Mutations in a minibinder against a DUF3347 protein

The target is a DUF3347 domain-containing protein from Balneolaceae.

Target sequence: MKSILTLFALPLLIISGCSPSEQEQAQQDQRRQQLQNQLIESTPEFDEQLSVVLDRYFDLKNALVETDPESAKIKANSLISETETVEPEGISQESLALWLSYKEIIENGSEELIREDDVDDQRYHFEFISEAMIEMIKTFRPVGYTIYHQSCPMVRGGSADWLSREEQIANPYHGDRMMRCGEIIERI

Starting binder sequence: QSSRRRRKRKFVKLQLAIVKLLVALYRILNQASSSGSSSDASRIKRIIRAVIRILLILLRILRRFLRQ

All structures and changes in binding described here are computational predictions, not laboratory measurements.

The first mutant, R9W+L29A+R67N, ranks far lower than the starting sequence. In the binder's first helix, Trp9 still rests against target Phe128 but loses the salt bridge that Arg9 makes with Glu127, and Ala29 no longer reaches target Leu39. In the second helix, Asn67 replaces a salt bridge to target Glu104 with a hydrogen bond. With several contacts changing together, the drop cannot be assigned to one mutation.

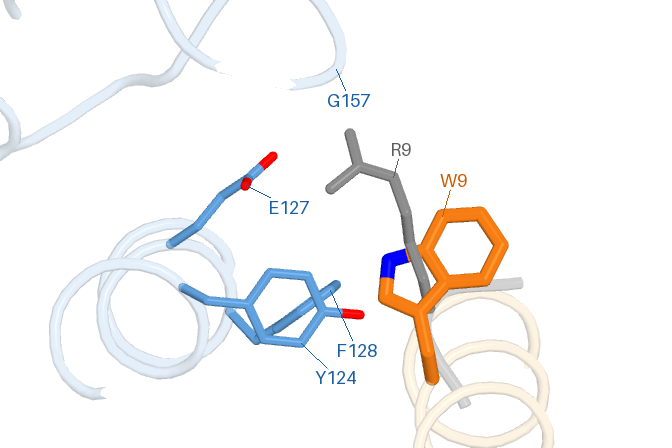
R9W beside target Tyr124, Glu127 and Phe128, with the old side chain in gray, the new one in orange and target residues in blue. Only one of the repeated predictions is pictured each time, with dashes for its possible hydrogen bonds; a bond that most other predictions lack is treated as absent in the text.

R9S+L56I, also made from the starting sequence, is predicted to bind much more weakly. Ser9 stays against target Phe128 without the bridge to Glu127, while position 56 in the second helix gives up only a glancing contact with target Ala97. Both mutants so far remove Arg9, but neither isolates it, and these modest contact changes do not readily explain so large a drop.

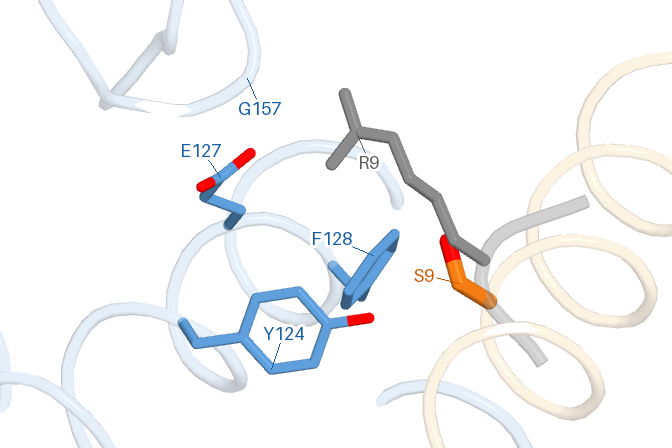
R9S with target Tyr124, Glu127 and Phe128.

Q15D+K20D+R63K ranks about the same as the parent sequence and is not kept. In the first helix, Asp15 preserves the contact with target Ile105, whereas Asp20 puts a negative charge near target Glu135. In the second, Lys63 still lies against target Glu104 but lacks the arginine's salt bridge to it and hydrogen bond to target Ser101. The changes look unfavorable, yet the prediction tolerates them.

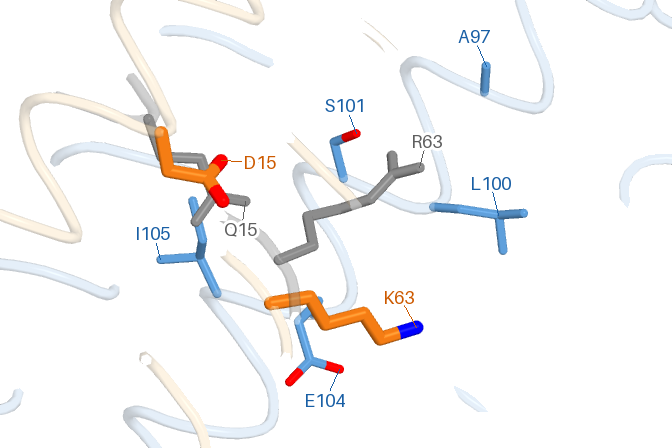
R63K and Q15D near target Ser101, Glu104 and Ile105.

V19T+L29R ranks higher and becomes the parent sequence. Threonine is close to valine in size, so at position 19, midway along the first helix, it keeps the contact with target Tyr102 while adding a hydroxyl and a hydrogen bond to target Ser101. Binder Gln15 now also bonds to that serine's side chain and backbone. Further along, Arg29 exchanges leucine's contact with target Leu39 for a salt bridge to target Glu94. Either the polar network or the charge pair could account for the gain.

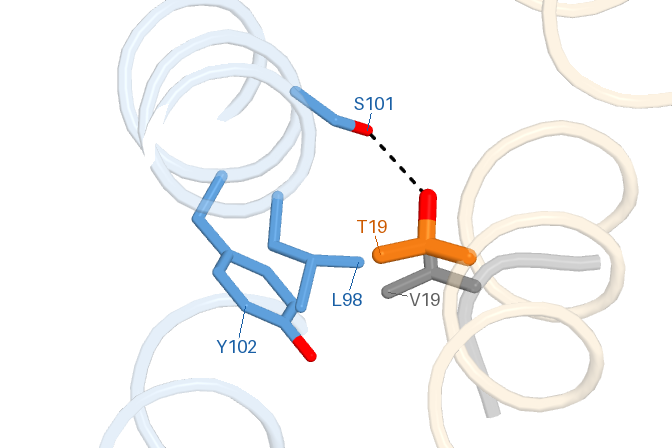
V19T among target Leu98, Ser101 and Tyr102.

With Q31E+R63T the ranking hardly moves, and the parent sequence stays. Glu31, toward the end of the first helix, gains a hydrogen bond to target Gln38, where the glutamine has no lasting partner. The short Thr63 loses contact with target Leu100 and the salt bridge to Glu104, but binder Arg67 takes up a bridge to that glutamate, which may compensate.

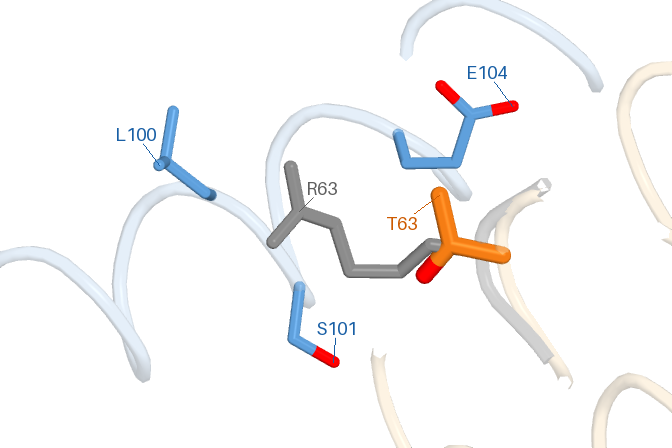
R63T beside target Leu100, Ser101 and Glu104.

R6E+K13R+R67I is predicted to bind about as tightly as the parent sequence and is set aside. Position 6, early in the first helix, has no regular target partner with either charge. Arg13 pairs with target Glu127 as well as Glu131, where lysine reaches only the latter, and Ile67 merely grazes target Glu104 and Asn108. The added salt bridge brings no net benefit in this combination.

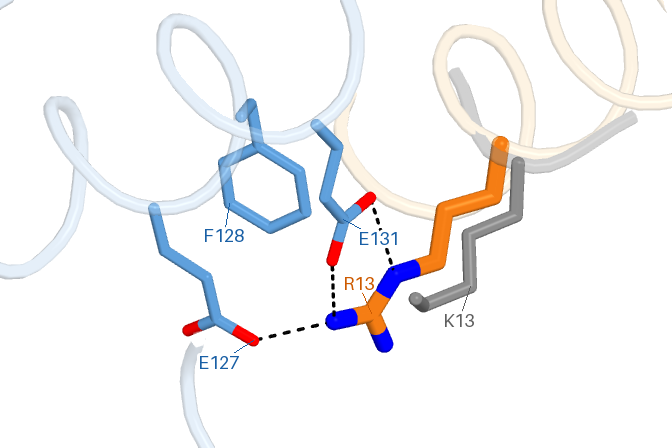
K13R with target Glu127, Phe128 and Glu131.

R5V+V12T+R27T, all in the first helix, ranks level with the parent sequence. Val5 gives up salt bridges to target Glu116 and Asp121 and touches His125 instead. Thr12 keeps valine's contacts with target Ile105 and Phe128, and position 27 remains peripheral. The binder shifts on the target, and its Arg4 pairs with target Glu112, possibly offsetting some of the loss.

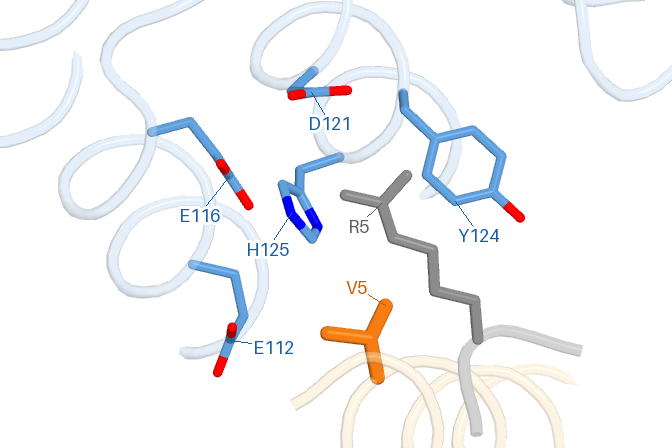
R5V near target Glu116, Asp121, Tyr124 and His125.

The ranking is essentially unchanged by R5T+L66I. Thr5 holds none of the arginine's contacts with target Glu116, Asp121 and Tyr124, and Ile66, near the end of the second helix, sits against target Asn108 as leucine does. The salt bridges of Arg5 again appear dispensable, perhaps because charge pairs near the end of a helix compete with water.

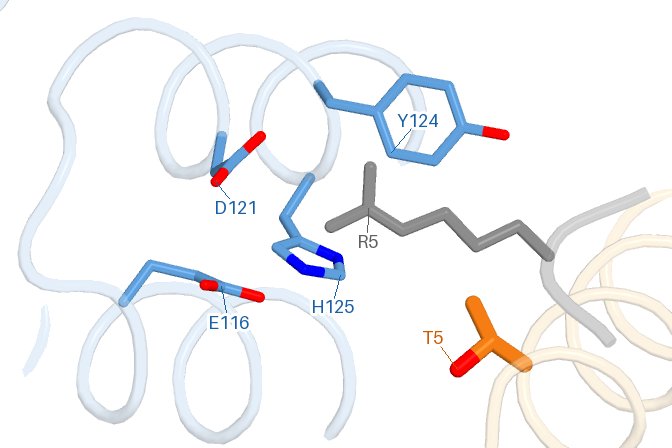
R5T with target Glu116, Asp121, Tyr124 and His125.

R5Q+R27Y ranks neither clearly better nor clearly worse, so V19T+L29R remains the parent sequence. Gln5 only brushes the target patch around Glu116 and Tyr124. Tyr27 settles against target Leu39, a firmer contact than Arg27 makes. The mutations could each be neutral or could cancel out.

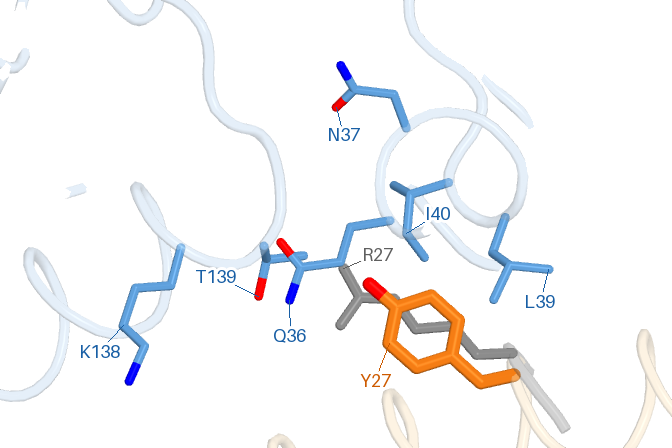
R27Y among target Asn37, Leu39, Ile40 and Thr139.

K20R+R27I+N30K is predicted to bind more tightly, and all three first-helix mutations are carried forward. Arg20 maintains the salt bridge to target Glu135. Ile27 fits against target Gln38, replacing an arginine that only skims its neighbors, among them target Lys138. Lys30, like the asparagine before it, makes little contact, while binder Arg29 now lies closely against its partner, target Glu94. A snugger fit at this end of the helix is a plausible reason, though no single mutation can be credited.

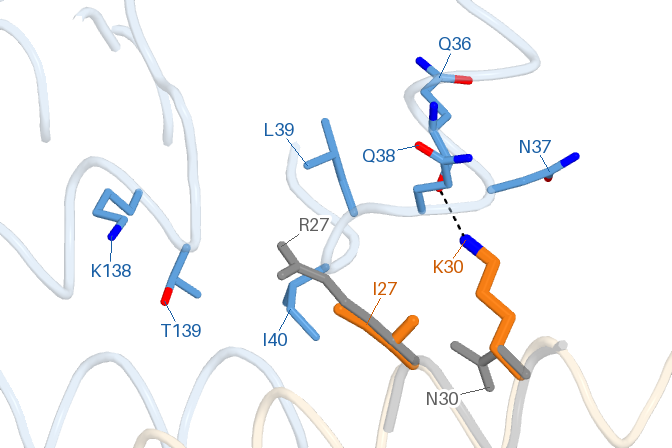
R27I and N30K beside target Gln36, Asn37, Gln38 and Leu39.

Against this new parent sequence, Q31E+L56F+L59Q ranks worse and is dropped. Each new side chain finds a partner: binder Glu31 forms salt bridges with target Arg31 and Arg32, and on the second helix Phe56 meets target Ala97 and Gln59 hydrogen-bonds to target Ser101. However, binder Gln15 and Thr19 lose their hydrogen bonds to Ser101. That central network may be worth more than the contacts that replace it.

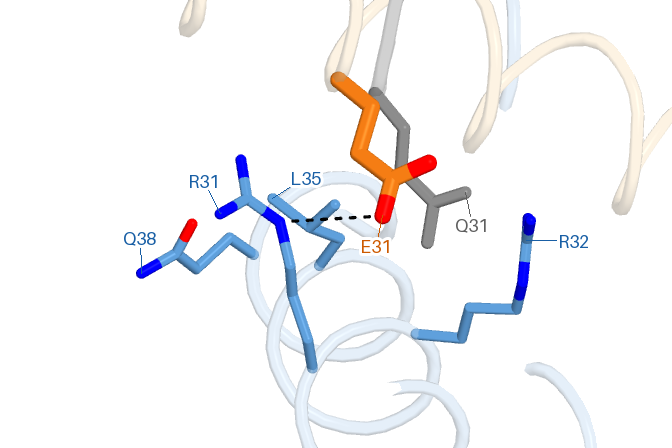
Binder Q31E with target Arg31, Arg32, Leu35 and Gln38.

R5V+R63S makes no clear difference to predicted binding. Val5 retains contact with target Tyr124 but loses the bond to its backbone and the bridges to Glu116 and Asp121. Ser63 holds target Glu104 through a hydrogen bond in place of a salt bridge. Neither arginine seems essential, although both stay in the parent sequence.

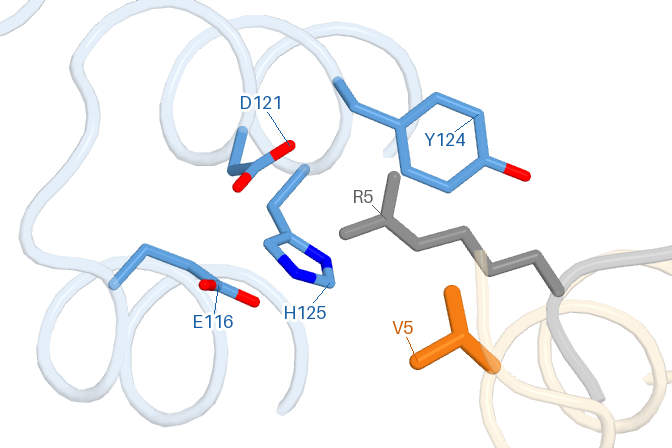
R5V beside target Glu116, Asp121 and Tyr124.

R9I+L16R ranks far worse. The mutant cannot be placed reliably on the target, so only the parent sequence's contacts offer a clue. There, Leu16 sits in the middle of the first helix, surrounded by target Tyr102, Ile105, Glu131, Ala132 and Glu135. A long, charged arginine probably fits poorly in this partly nonpolar pocket despite the nearby glutamates, though Ile9 may also contribute.

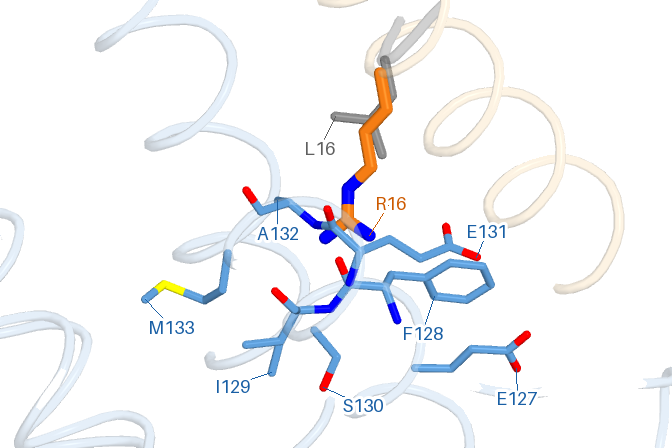
L16R laid onto the parent sequence's pose, with target Phe128, Glu131 and Ala132.

Much weaker binding is also predicted for K13H+L16K+I27S, which likewise has no dependable bound structure. It replaces the lysine that pairs with target Glu131 and the isoleucine that meets target Gln38, and again puts a positive charge at position 16. The shared loss of Leu16 suggests that it anchors the interface, although neither mutant changes it alone.

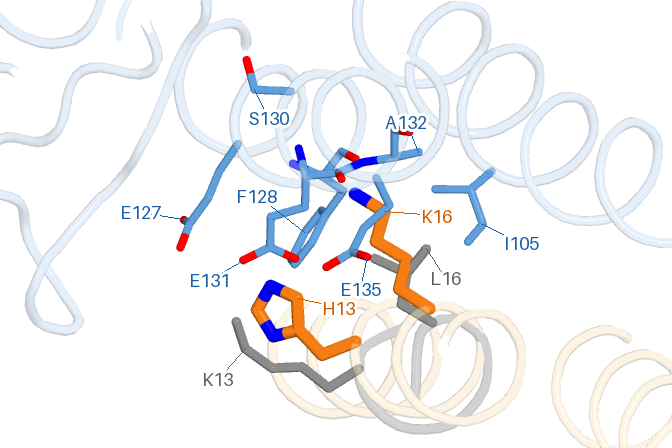
L16K and K13H laid onto the parent sequence's pose, near target Ile105, Glu127, Glu131 and Ala132.

R9G+Q31L+S33A ranks on a par with the parent sequence and is not adopted. Gly9 loses the bridge to target Glu127 and most of the contact with Phe128. At the far end of the same helix, Leu31 gains a nonpolar contact with target Leu39, and position 33 stays out of the interface. Arg9 is therefore not required in this background, which cautions against blaming the earlier drops on its salt bridge alone.

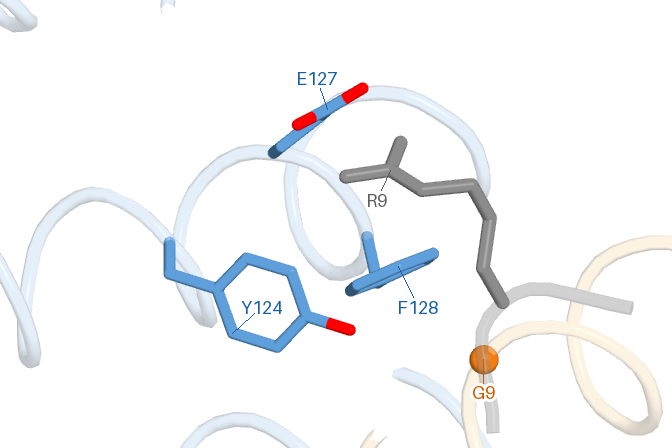
R9G near target Tyr124, Glu127 and Phe128.

Q1L+L14I+R63S leaves the ranking much as it is. Leu1, in the binder's N-terminal loop, reaches target Tyr124, while position 14 in the first helix has no stable contact before or after. Ser63 once more substitutes a hydrogen bond for the salt bridge to target Glu104, suggesting that a small polar residue suffices there.

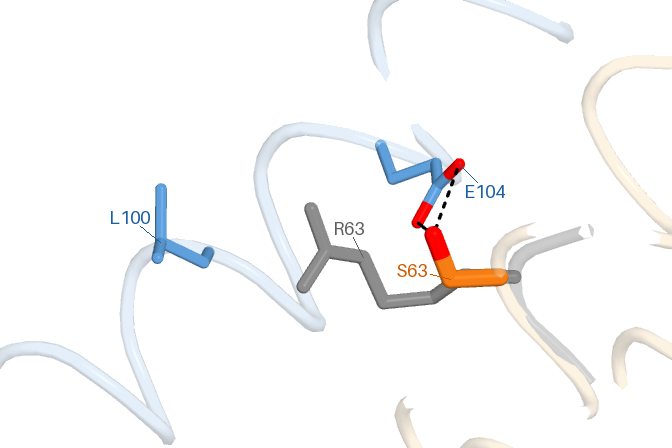
R63S with target Leu100 and Glu104.

For R5V+F65L, predicted binding is similar to that of the parent sequence. Val5 lies against target Tyr124 and His125 without the arginine's charge pairs. Position 65 in the second helix does not engage the target with either side chain, though neighboring Leu66 gains contacts with target Ile105 and Asn108, to no net effect.

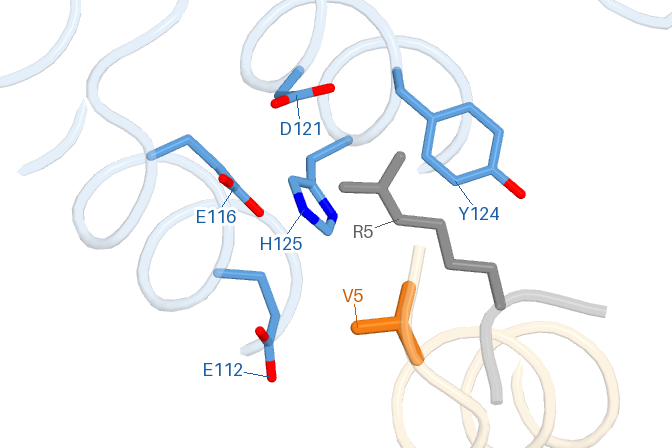
R5V among target Glu116, Asp121, Tyr124 and His125.

Q1L+R9G+A50R also ranks about the same and is not kept. Leu1 again touches target Tyr124, and Arg50 in the second helix finds no steady partner. As Gly9 lets go of target Glu127 and largely of Phe128, binder Lys13 comes against the ring, perhaps covering for the missing side chain.

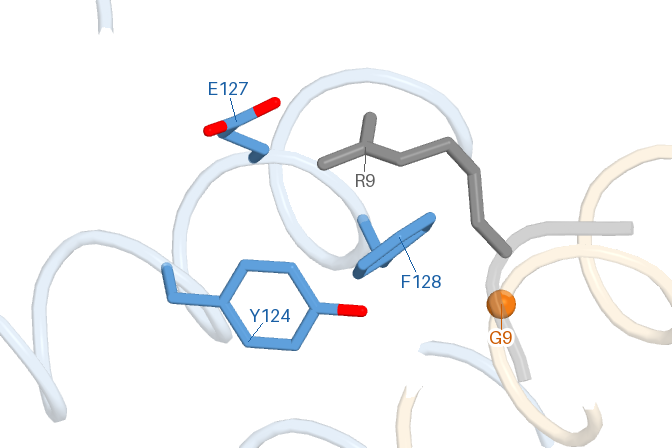
R9G beside target Tyr124, Glu127 and Phe128.

The best design overall carries V19T+K20R+R27I+L29R+N30K. It ranks higher than the starting sequence, and its interface is predicted with confidence.

Final binder sequence: QSSRRRRKRKFVKLQLAITRLLVALYIIRKQASSSGSSSDASRIKRIIRAVIRILLILLRILRRFLRQ

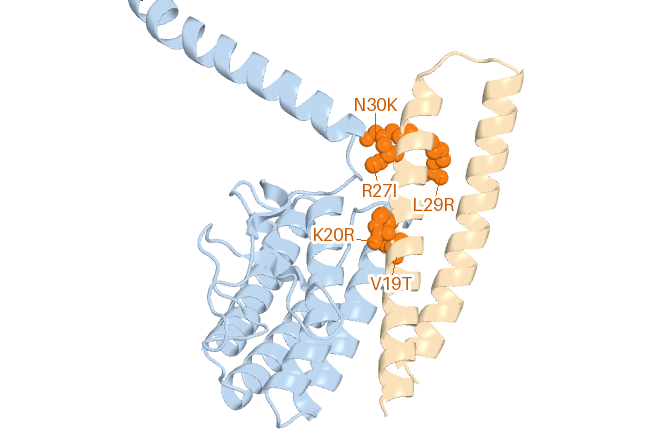
The whole final complex, with the target in pale blue, the binder in pale orange and side chains that differ from the start as orange spheres.

For this target, the predictions favor a helix with a nonpolar stripe flanked by positive charges. Binder Leu16 appears central, in the pocket by target Tyr102, Ile105 and Ala132. Binder Val12, where the similarly sized threonine is tolerated, covers target Phe128, and Val23 and Tyr26, never mutated here, extend the stripe over target Ile40 and Leu98. The favored combinations place a small hydroxyl side chain at position 19, bonding with Gln15 to target Ser101, isoleucine at 27, and arginines at 20 and 29 facing target Glu135 and Glu94.

Binder positions 5, 63 and 67 can accept uncharged residues, and extra contacts at the edges do not reliably raise the ranking. Arginine is the cautious choice at position 9, where glycine is tolerated but mutants carrying tryptophan, serine or isoleucine rank far lower. The predictions chiefly argue against a positive charge at position 16 and against changes that disrupt the hydrogen bonds from Gln15 and Thr19 to target Ser101.